The target is an archaeal HTH arsR-type domain-containing protein.

Target sequence: MFDADNQMMFELESRRRIYEIVTQNAGIHFREVERKSRLSVAVTKHNLDYLTKHDIIKSERDGRNLRYYPLHFNLQNTKIMNLLRQEGIRKILLCMLSKDRTFFSNIVKSTGLSASTVSEHLKRLEEKNIIKPHNKDNKTYYSLIINKNDLVRLLIAYRESFLDRLVDRIIDTWEF

Starting binder: SIRELLYQTLSYLFDIEEIAFAMQISEDKSPEFAILMLRQIIENAENARRAAEKLIEEIRRRQ

Folding the sequences together gives this model.
Amino acid sequence: MFDADNQMMFELESRRRIYEIVTQNAGIHFREVERKSRLSVAVTKHNLDYLTKHDIIKSERDGRNLRYYPLHFNLQNTKIMNLLRQEGIRKILLCMLSKDRTFFSNIVKSTGLSASTVSEHLKRLEEKNIIKPHNKDNKTYYSLIINKNDLVRLLIAYRESFLDRLVDRIIDTWEF
Amino acid sequence: SIRELLYQTLSYLFDIEEIAFAMQISEDKSPEFAILMLRQIIENAENARRAAEKLIEEIRRRQ
Repeated sequence: MFDADNQMMFELESRRRIYEIVTQNAGIHFREVERKSRLSVAVTKHNLDYLTKHDIIKSERDGRNLRYYPLHFNLQNTKIMNLLRQEGIRKILLCMLSKDRTFFSNIVKSTGLSASTVSEHLKRLEEKNIIKPHNKDNKTYYSLIINKNDLVRLLIAYRESFLDRLVDRIIDTWEF
Repeated sequence: SIRELLYQTLSYLFDIEEIAFAMQISEDKSPEFAILMLRQIIENAENARRAAEKLIEEIRRRQ
């Protein structure tokens, strides 16, 4: 006869730890949850599945991996993660993080992208409701619709995912 | 591990790119700011070199 109370307390503590990791690191993927929690793959997967099934956190697929978000996290931000795969999009968004009002000419200058490329990217960002144009005194400037802190967290999470995928491909290719 | 050392090496290189971008968009154009950013680049480059050397040692150890 196992001690069900001790096993339940272990599961609750493990679940709490994983929940805190996800809330502190929105967009975190499975491998990083495992590393930060120091729990086994099986325990990590079990608790991420539990939290997702009970609508305490949410998940979204990014290639082979799932990314995990607190439930209160704006769903619009998850759509941004897919766009962040494009370097031009990342450069434009970084430019907007540094300024409250970002004019078209400032974006072209800061990113080093062609005007046509910037225009195309801004159109996509606008269509996805990530940025908003403003017209004032015959000038157009752009602002972020999403919370800037959320965007910073997404850019960090993207970099971690990109590095993980690059590392995995190098290791697979070279068969160390 | 090889994976961790490779991740560290590449992470430092990406940090250098971010510093360069910050210099590009900065409103502070003083020589003092430029020197500070270049010192950050130097530190990251040295860390990347050290991580890469450890990675080379680990690869050789497994041969």

All structures and binding effects described here are computed, not measured.

Predicted status of Q24→L: affinity diminished versus the running best, which at this point is the starting binder. The substitution replaces a polar amide in binder helix 1 with a hydrophobic branch. Neither sequence docks in a reliable pose, so no contact can account for the loss.

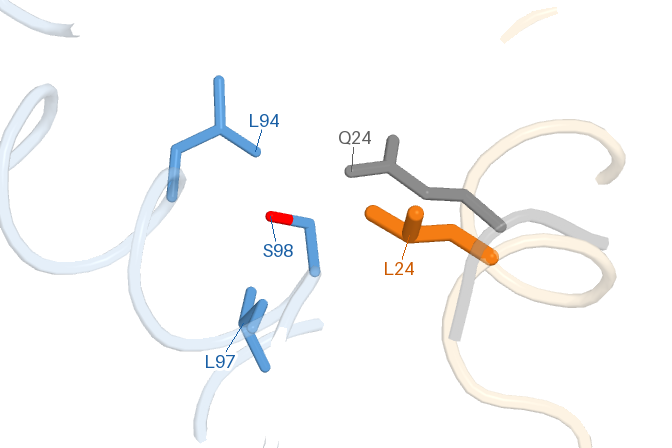
Q24→L near target L94, L97 and S98, with the old side chain gray, the new one orange and target residues blue. Dashes in these pictures mark polar contacts in a single prediction; only those that persist from model to model count as bonds in the text.

The S11→E substitution is predicted to be neutral with respect to affinity for the target. It adds a negative charge to helix 1, but the binder's placement stays uncertain, and the starting sequence is kept.

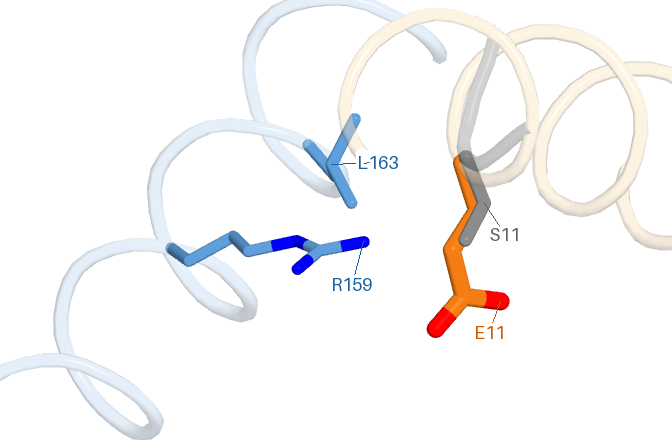
S11→E with target R159 and L163.

For R3→Q/L6→V/E17→Q, the computed call is that binding is down. Helix 1 loses a charge of each sign, and a leucine shortens to valine, which suits helices less well. With no dependable pose, the cause remains open.

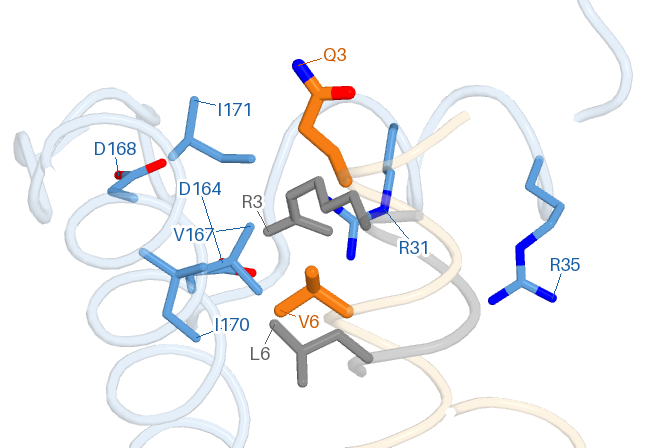
R3→Q and L6→V with target residues including R31, D164, V167 and I170.

Q24→M, applied to this binder, is expected to yield a looser binder of the target. Flexible methionine, like leucine before it, does worse than glutamine here, although the docking is too uncertain to show why.

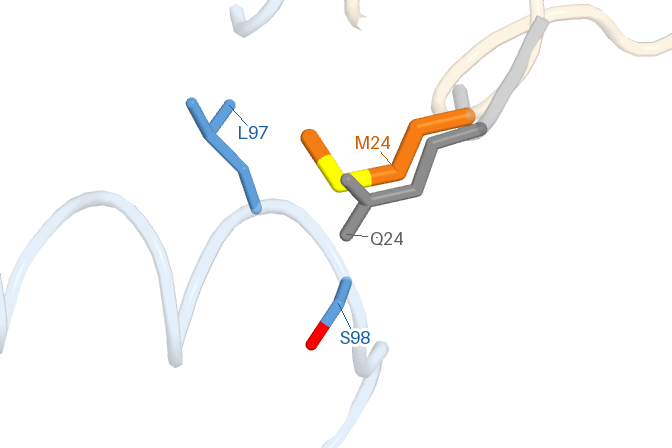
Q24→M near target L97 and S98.

Our model suggests that L10→D/F21→Y/E27→Q hinders recognition of the target. The variant makes two hydrophobic positions in helix 1 more polar and neutralizes a loop acid. Aspartate is costly to bury and a poor helix former, but no reliable pose or single substitution tests that explanation.

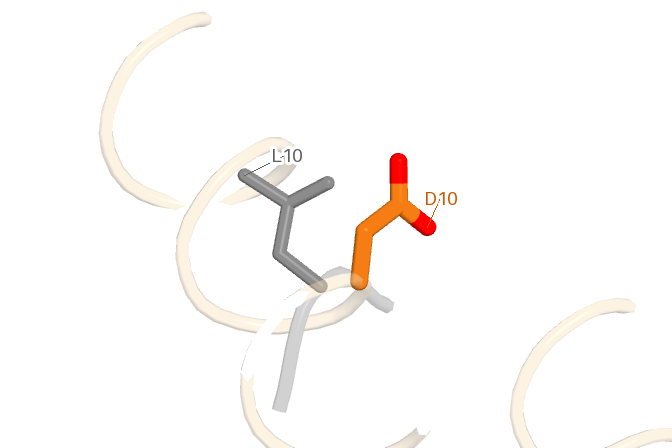
L10→D, with no target residue close enough to be drawn.

Predicted status of R3→W/E18→P/I25→L: affinity diminished versus the running best. All three lie in helix 1, where a proline would interrupt backbone hydrogen bonding. That is a plausible cause, though the binding mode is still unresolved.

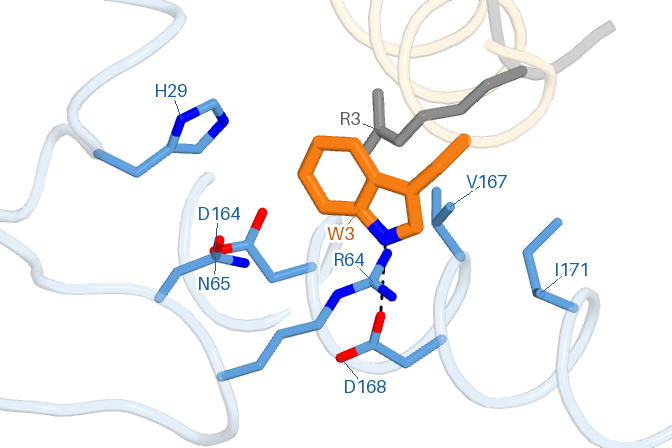
R3→W with target residues including H29, D164, V167 and I171.

The F14→R/D15→N/F21→L substitutions are predicted to reduce affinity for the target. Helix 1 gives up two aromatic rings and becomes more positive. The complex remains ill defined, so the loss cannot be traced to any one change.

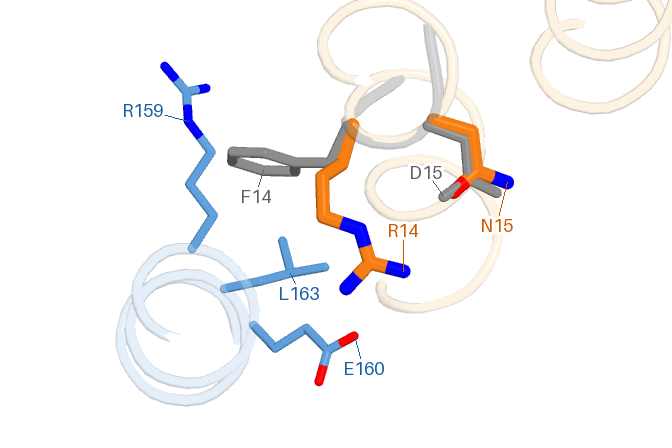
F14→R and D15→N near target R159, E160 and L163.

For L6→M/E18→K/I25→M, the computed call is that binding is down. Two branched side chains in helix 1 become more flexible and one charge is reversed, again without a trustworthy pose to interpret.

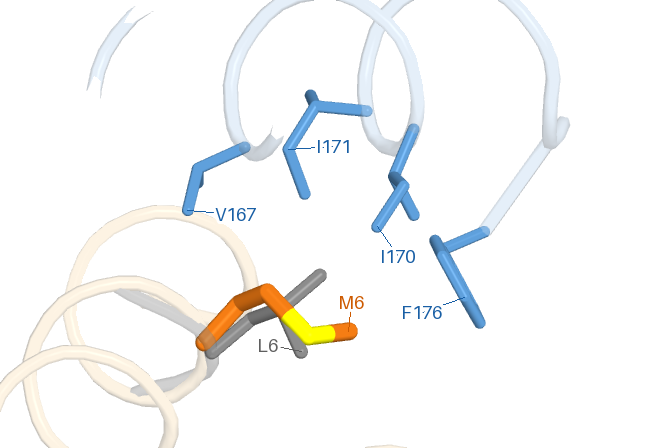
L6→M near target V167, I170, I171 and F176.

L10→Q/E18→L, applied to this binder, is expected to yield a looser binder of the target. The pair removes a hydrophobic side chain from one part of helix 1 and adds one two turns along. Docking is still uncertain, and the starting sequence remains the running best.

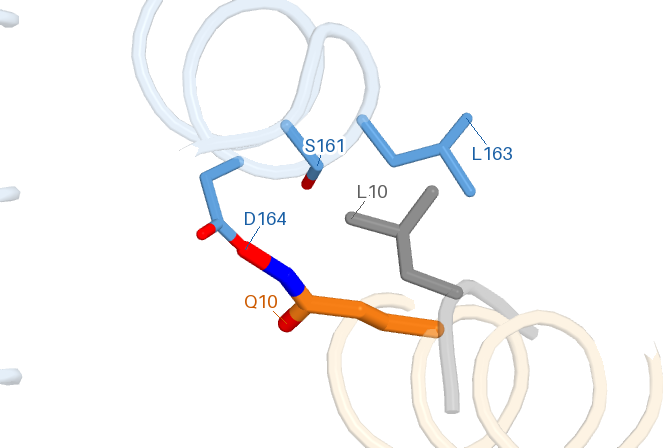
L10→Q near target S161, L163 and D164.

Our model suggests that Y7→R enhances recognition of the target. With tyrosine at this helix 1 position the binder has no settled pose; with arginine it gains one. R7 forms salt bridges with target E160 and D164, hydrogen bonds to the E160 backbone, and lies against target L163 and V167. Arginine probably suits this patch because its aliphatic stem can cover hydrophobic surface while its charged tip reaches the acids, which tyrosine cannot pair with in the same way. This variant becomes the running best.

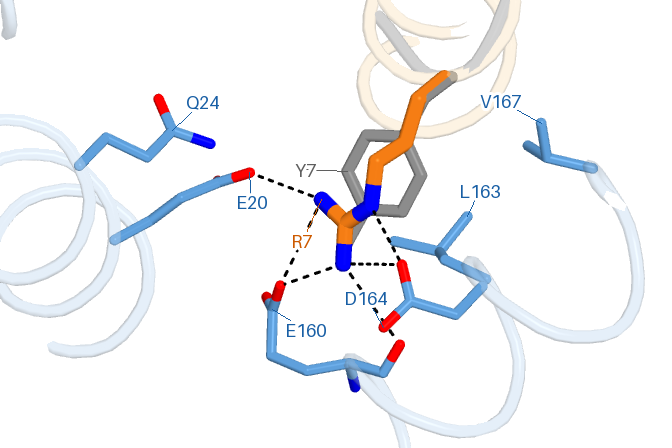
Y7→R with target residues including E160, L163, D164 and V167.

Predicted status of L6→M/F14→Y/E43→Q: affinity diminished versus the running best. Binder L6 rests on target V167, I170 and I171, whereas M6 keeps V167 and trades the isoleucines for F176. At binder position 14, tyrosine stays against target F162 but exchanges L163 for R159. Position 43, in helix 2, makes no lasting contact in either form. Poorer hydrophobic packing may explain the loss, but the substitutions are not tested separately.

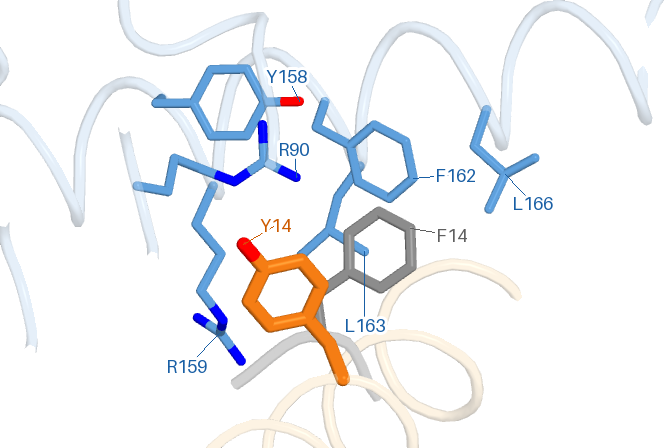
F14→Y with target residues including R159, F162, L163 and L166.

The F14→W/E18→Q substitutions are predicted to enhance affinity for the target. Binder W14 lies against target R159 and F162, where phenylalanine met F162 and L163. Binder Q18 gives up the glutamate's salt bridge to R159 and only grazes target L94. Elsewhere, binder R3 loses its salt bridge to target D164, and binder S11 its hydrogen bond to R159. The broad indole may pack well enough to offset these losses, but Y14 had the same partners in a variant that did worse, so contacts alone do not explain the gain. Both substitutions are carried forward.

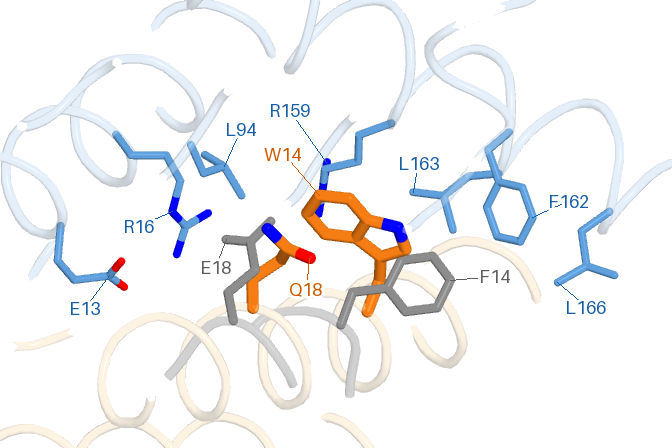
F14→W and E18→Q with target residues including L94, R159, F162 and L163.

For D15→N/E17→K/K54→A, the computed call is that binding is up. Binder D15 pairs with target R16 and R159 but also sits near the like charge of target E20; neutral N15 gives up those charge interactions and hydrogen bonds to R159. Binder E17 lies close to another acid, target E87, and K17 turns that repulsion into a salt bridge. Position 54, in helix 2, has no stable contact before or after, while binder R3 regains its bridge to target D164. Better charge matching is the likely reason for the gain, though no single substitution can be credited. All three are kept.

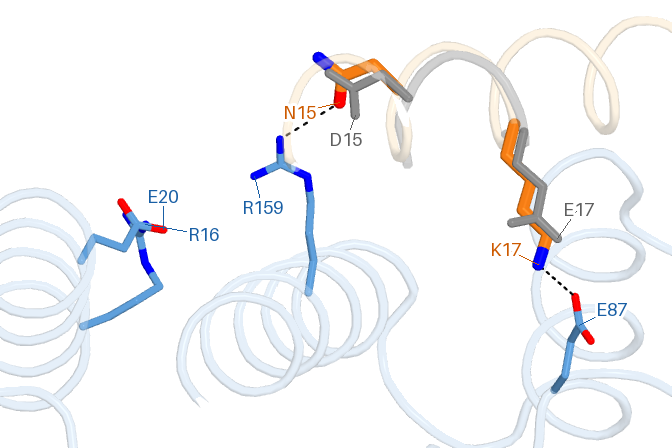
D15→N and E17→K with target R16, E20, E87 and R159.

Q24→T/S26→A/M37→K, applied to this binder, is expected to yield a tighter binder of the target. Binder Q24 hydrogen bonds to the backbone of target S110, a residue that the shorter T24 merely brushes. Position 26 in the loop and position 37 in helix 2 have no persistent target contact in either version. The contacts therefore do not account for the improvement. This variant becomes the running best.

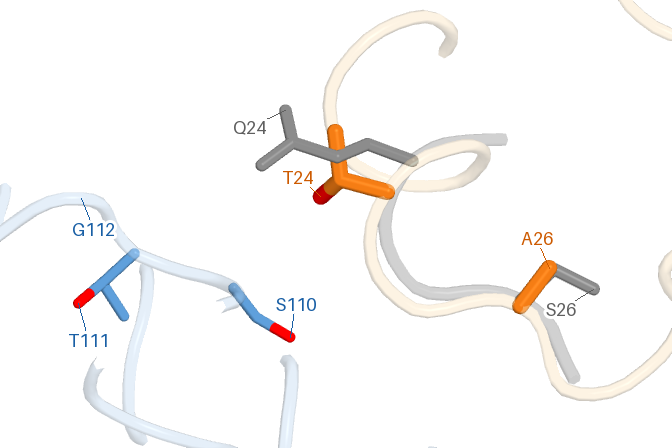
Q24→T and S26→A near target S110, T111 and G112.

Our model suggests that R39→E/E43→S has little effect on recognition of the target. Both positions are in helix 2, and neither engages the target steadily before or after, which may be why even a charge reversal is tolerated. The running best is unchanged.

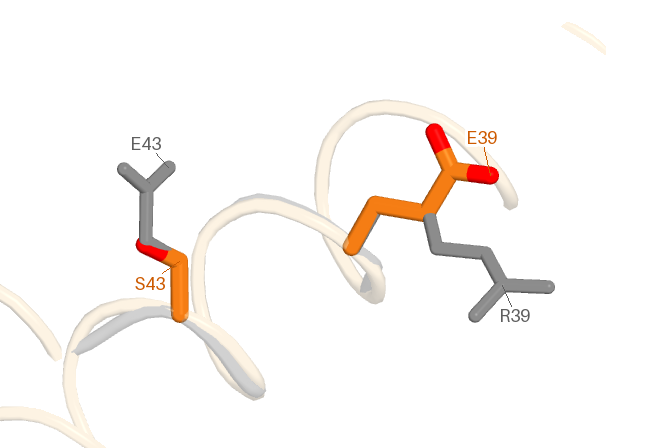
R39→E and E43→S, with no target residue close enough to be drawn.

Predicted status of Y12→H/E43→S: affinity roughly retained from the running best. Although position 12 belongs to helix 1, neither tyrosine nor histidine makes a sustained target contact there, and the same holds for both residues at 43. The pair is not adopted.

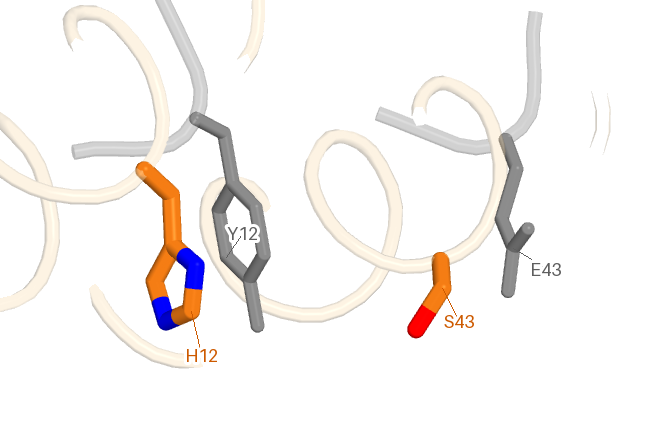
Y12→H and E43→S, with no target residue close enough to be drawn.

The R7→P/E27→M substitutions are predicted to reduce affinity for the target sharply. In the running best, binder R7 holds target E160 and D164 and covers L163 and V167, while loop residue E27 rests against target K99. The variant no longer docks reliably. Proline removes the arginine's charge and reach and probably distorts helix 1. Given the effect of Y7→R, it is the likelier cause, although E27→M may contribute. Neither is kept.

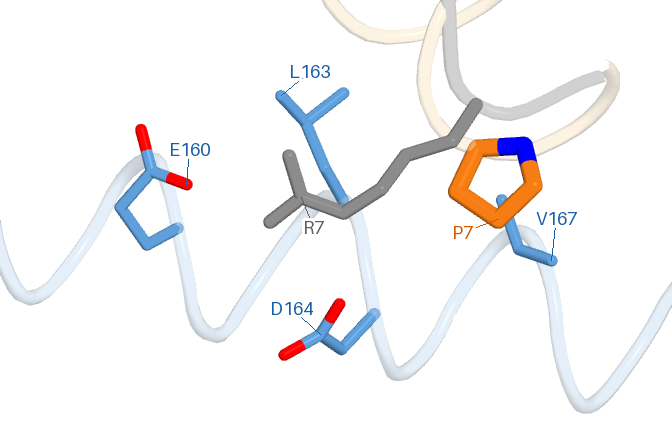
R7→P with target E160, L163, D164 and V167.

For R3→I/L10→N, the computed call is that binding is far down. In the running best, binder R3 lies along target V167 and I171 and forms a salt bridge with D168, despite the nearby positive charge of target R31. Binder L10 packs against target L166. Isoleucine cannot form the salt bridge, and asparagine puts a polar group on a hydrophobic contact. Either or both could explain why the variant loses its defined pose, and it is set aside.

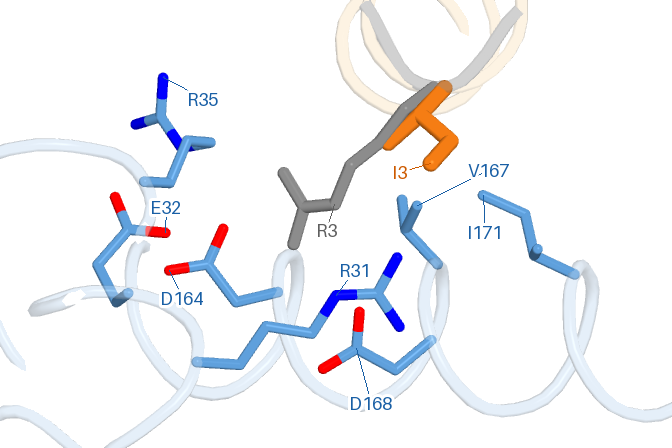
R3→I with target residues including R31, V167, D168 and I171.

The best design overall carries Y7→R/F14→W/D15→N/E17→K/E18→Q/Q24→T/S26→A/M37→K/K54→A. It is predicted to bind far better than the starting sequence, with a confidently modelled interface.

Final binder: SIRELLRQTLSYLWNIKQIAFAMTIAEDKSPEFAILKLRQIIENAENARRAAEALIEEIRRRQ

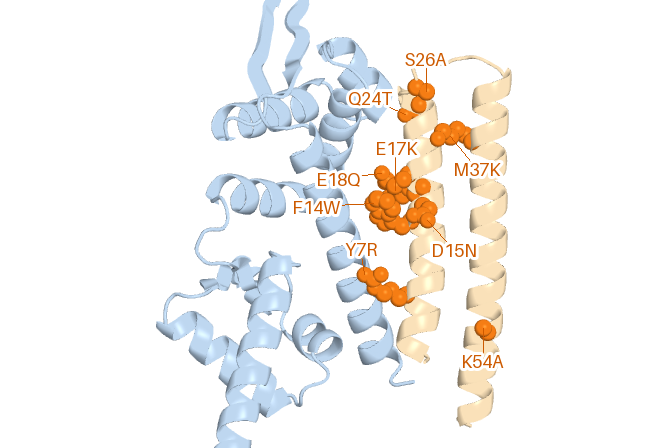
The final complex, with the target pale blue, the binder pale orange and side chains that differ from the start as orange spheres.

Against this target, the predictions favor an interface carried by binder helix 1. The clearest preference is for arginine at position 7, pairing with target E160 and D164 while covering L163 and V167. Binder R3 makes a similar mixed contact with target D168, V167 and I171. Hydrophobic side chains supply much of the rest: binder L6 on target V167 and I170, L10 on L166, W14 on F162 and R159, F21 on K91 and L94, I25 on L94, C95 and S110, and both I2 and helix 2 residue I59 on F176. Alongside these, the best models place a positive residue at binder position 17 opposite target E87, a neutral amide at 15 and the backbone of S11 hydrogen bonding to target R159, and binder E27 against target K99.

The predictions disfavor proline within helix 1, polar residues at binder position 10, loss of arginine at 3 or 7, and acids facing target E20 or E87, although most of this evidence comes from combined substitutions. Leucine and methionine at 24 also fare poorly, at least in the starting sequence. Binder positions 12, 39 and 43 make no steady contact and appear to tolerate change.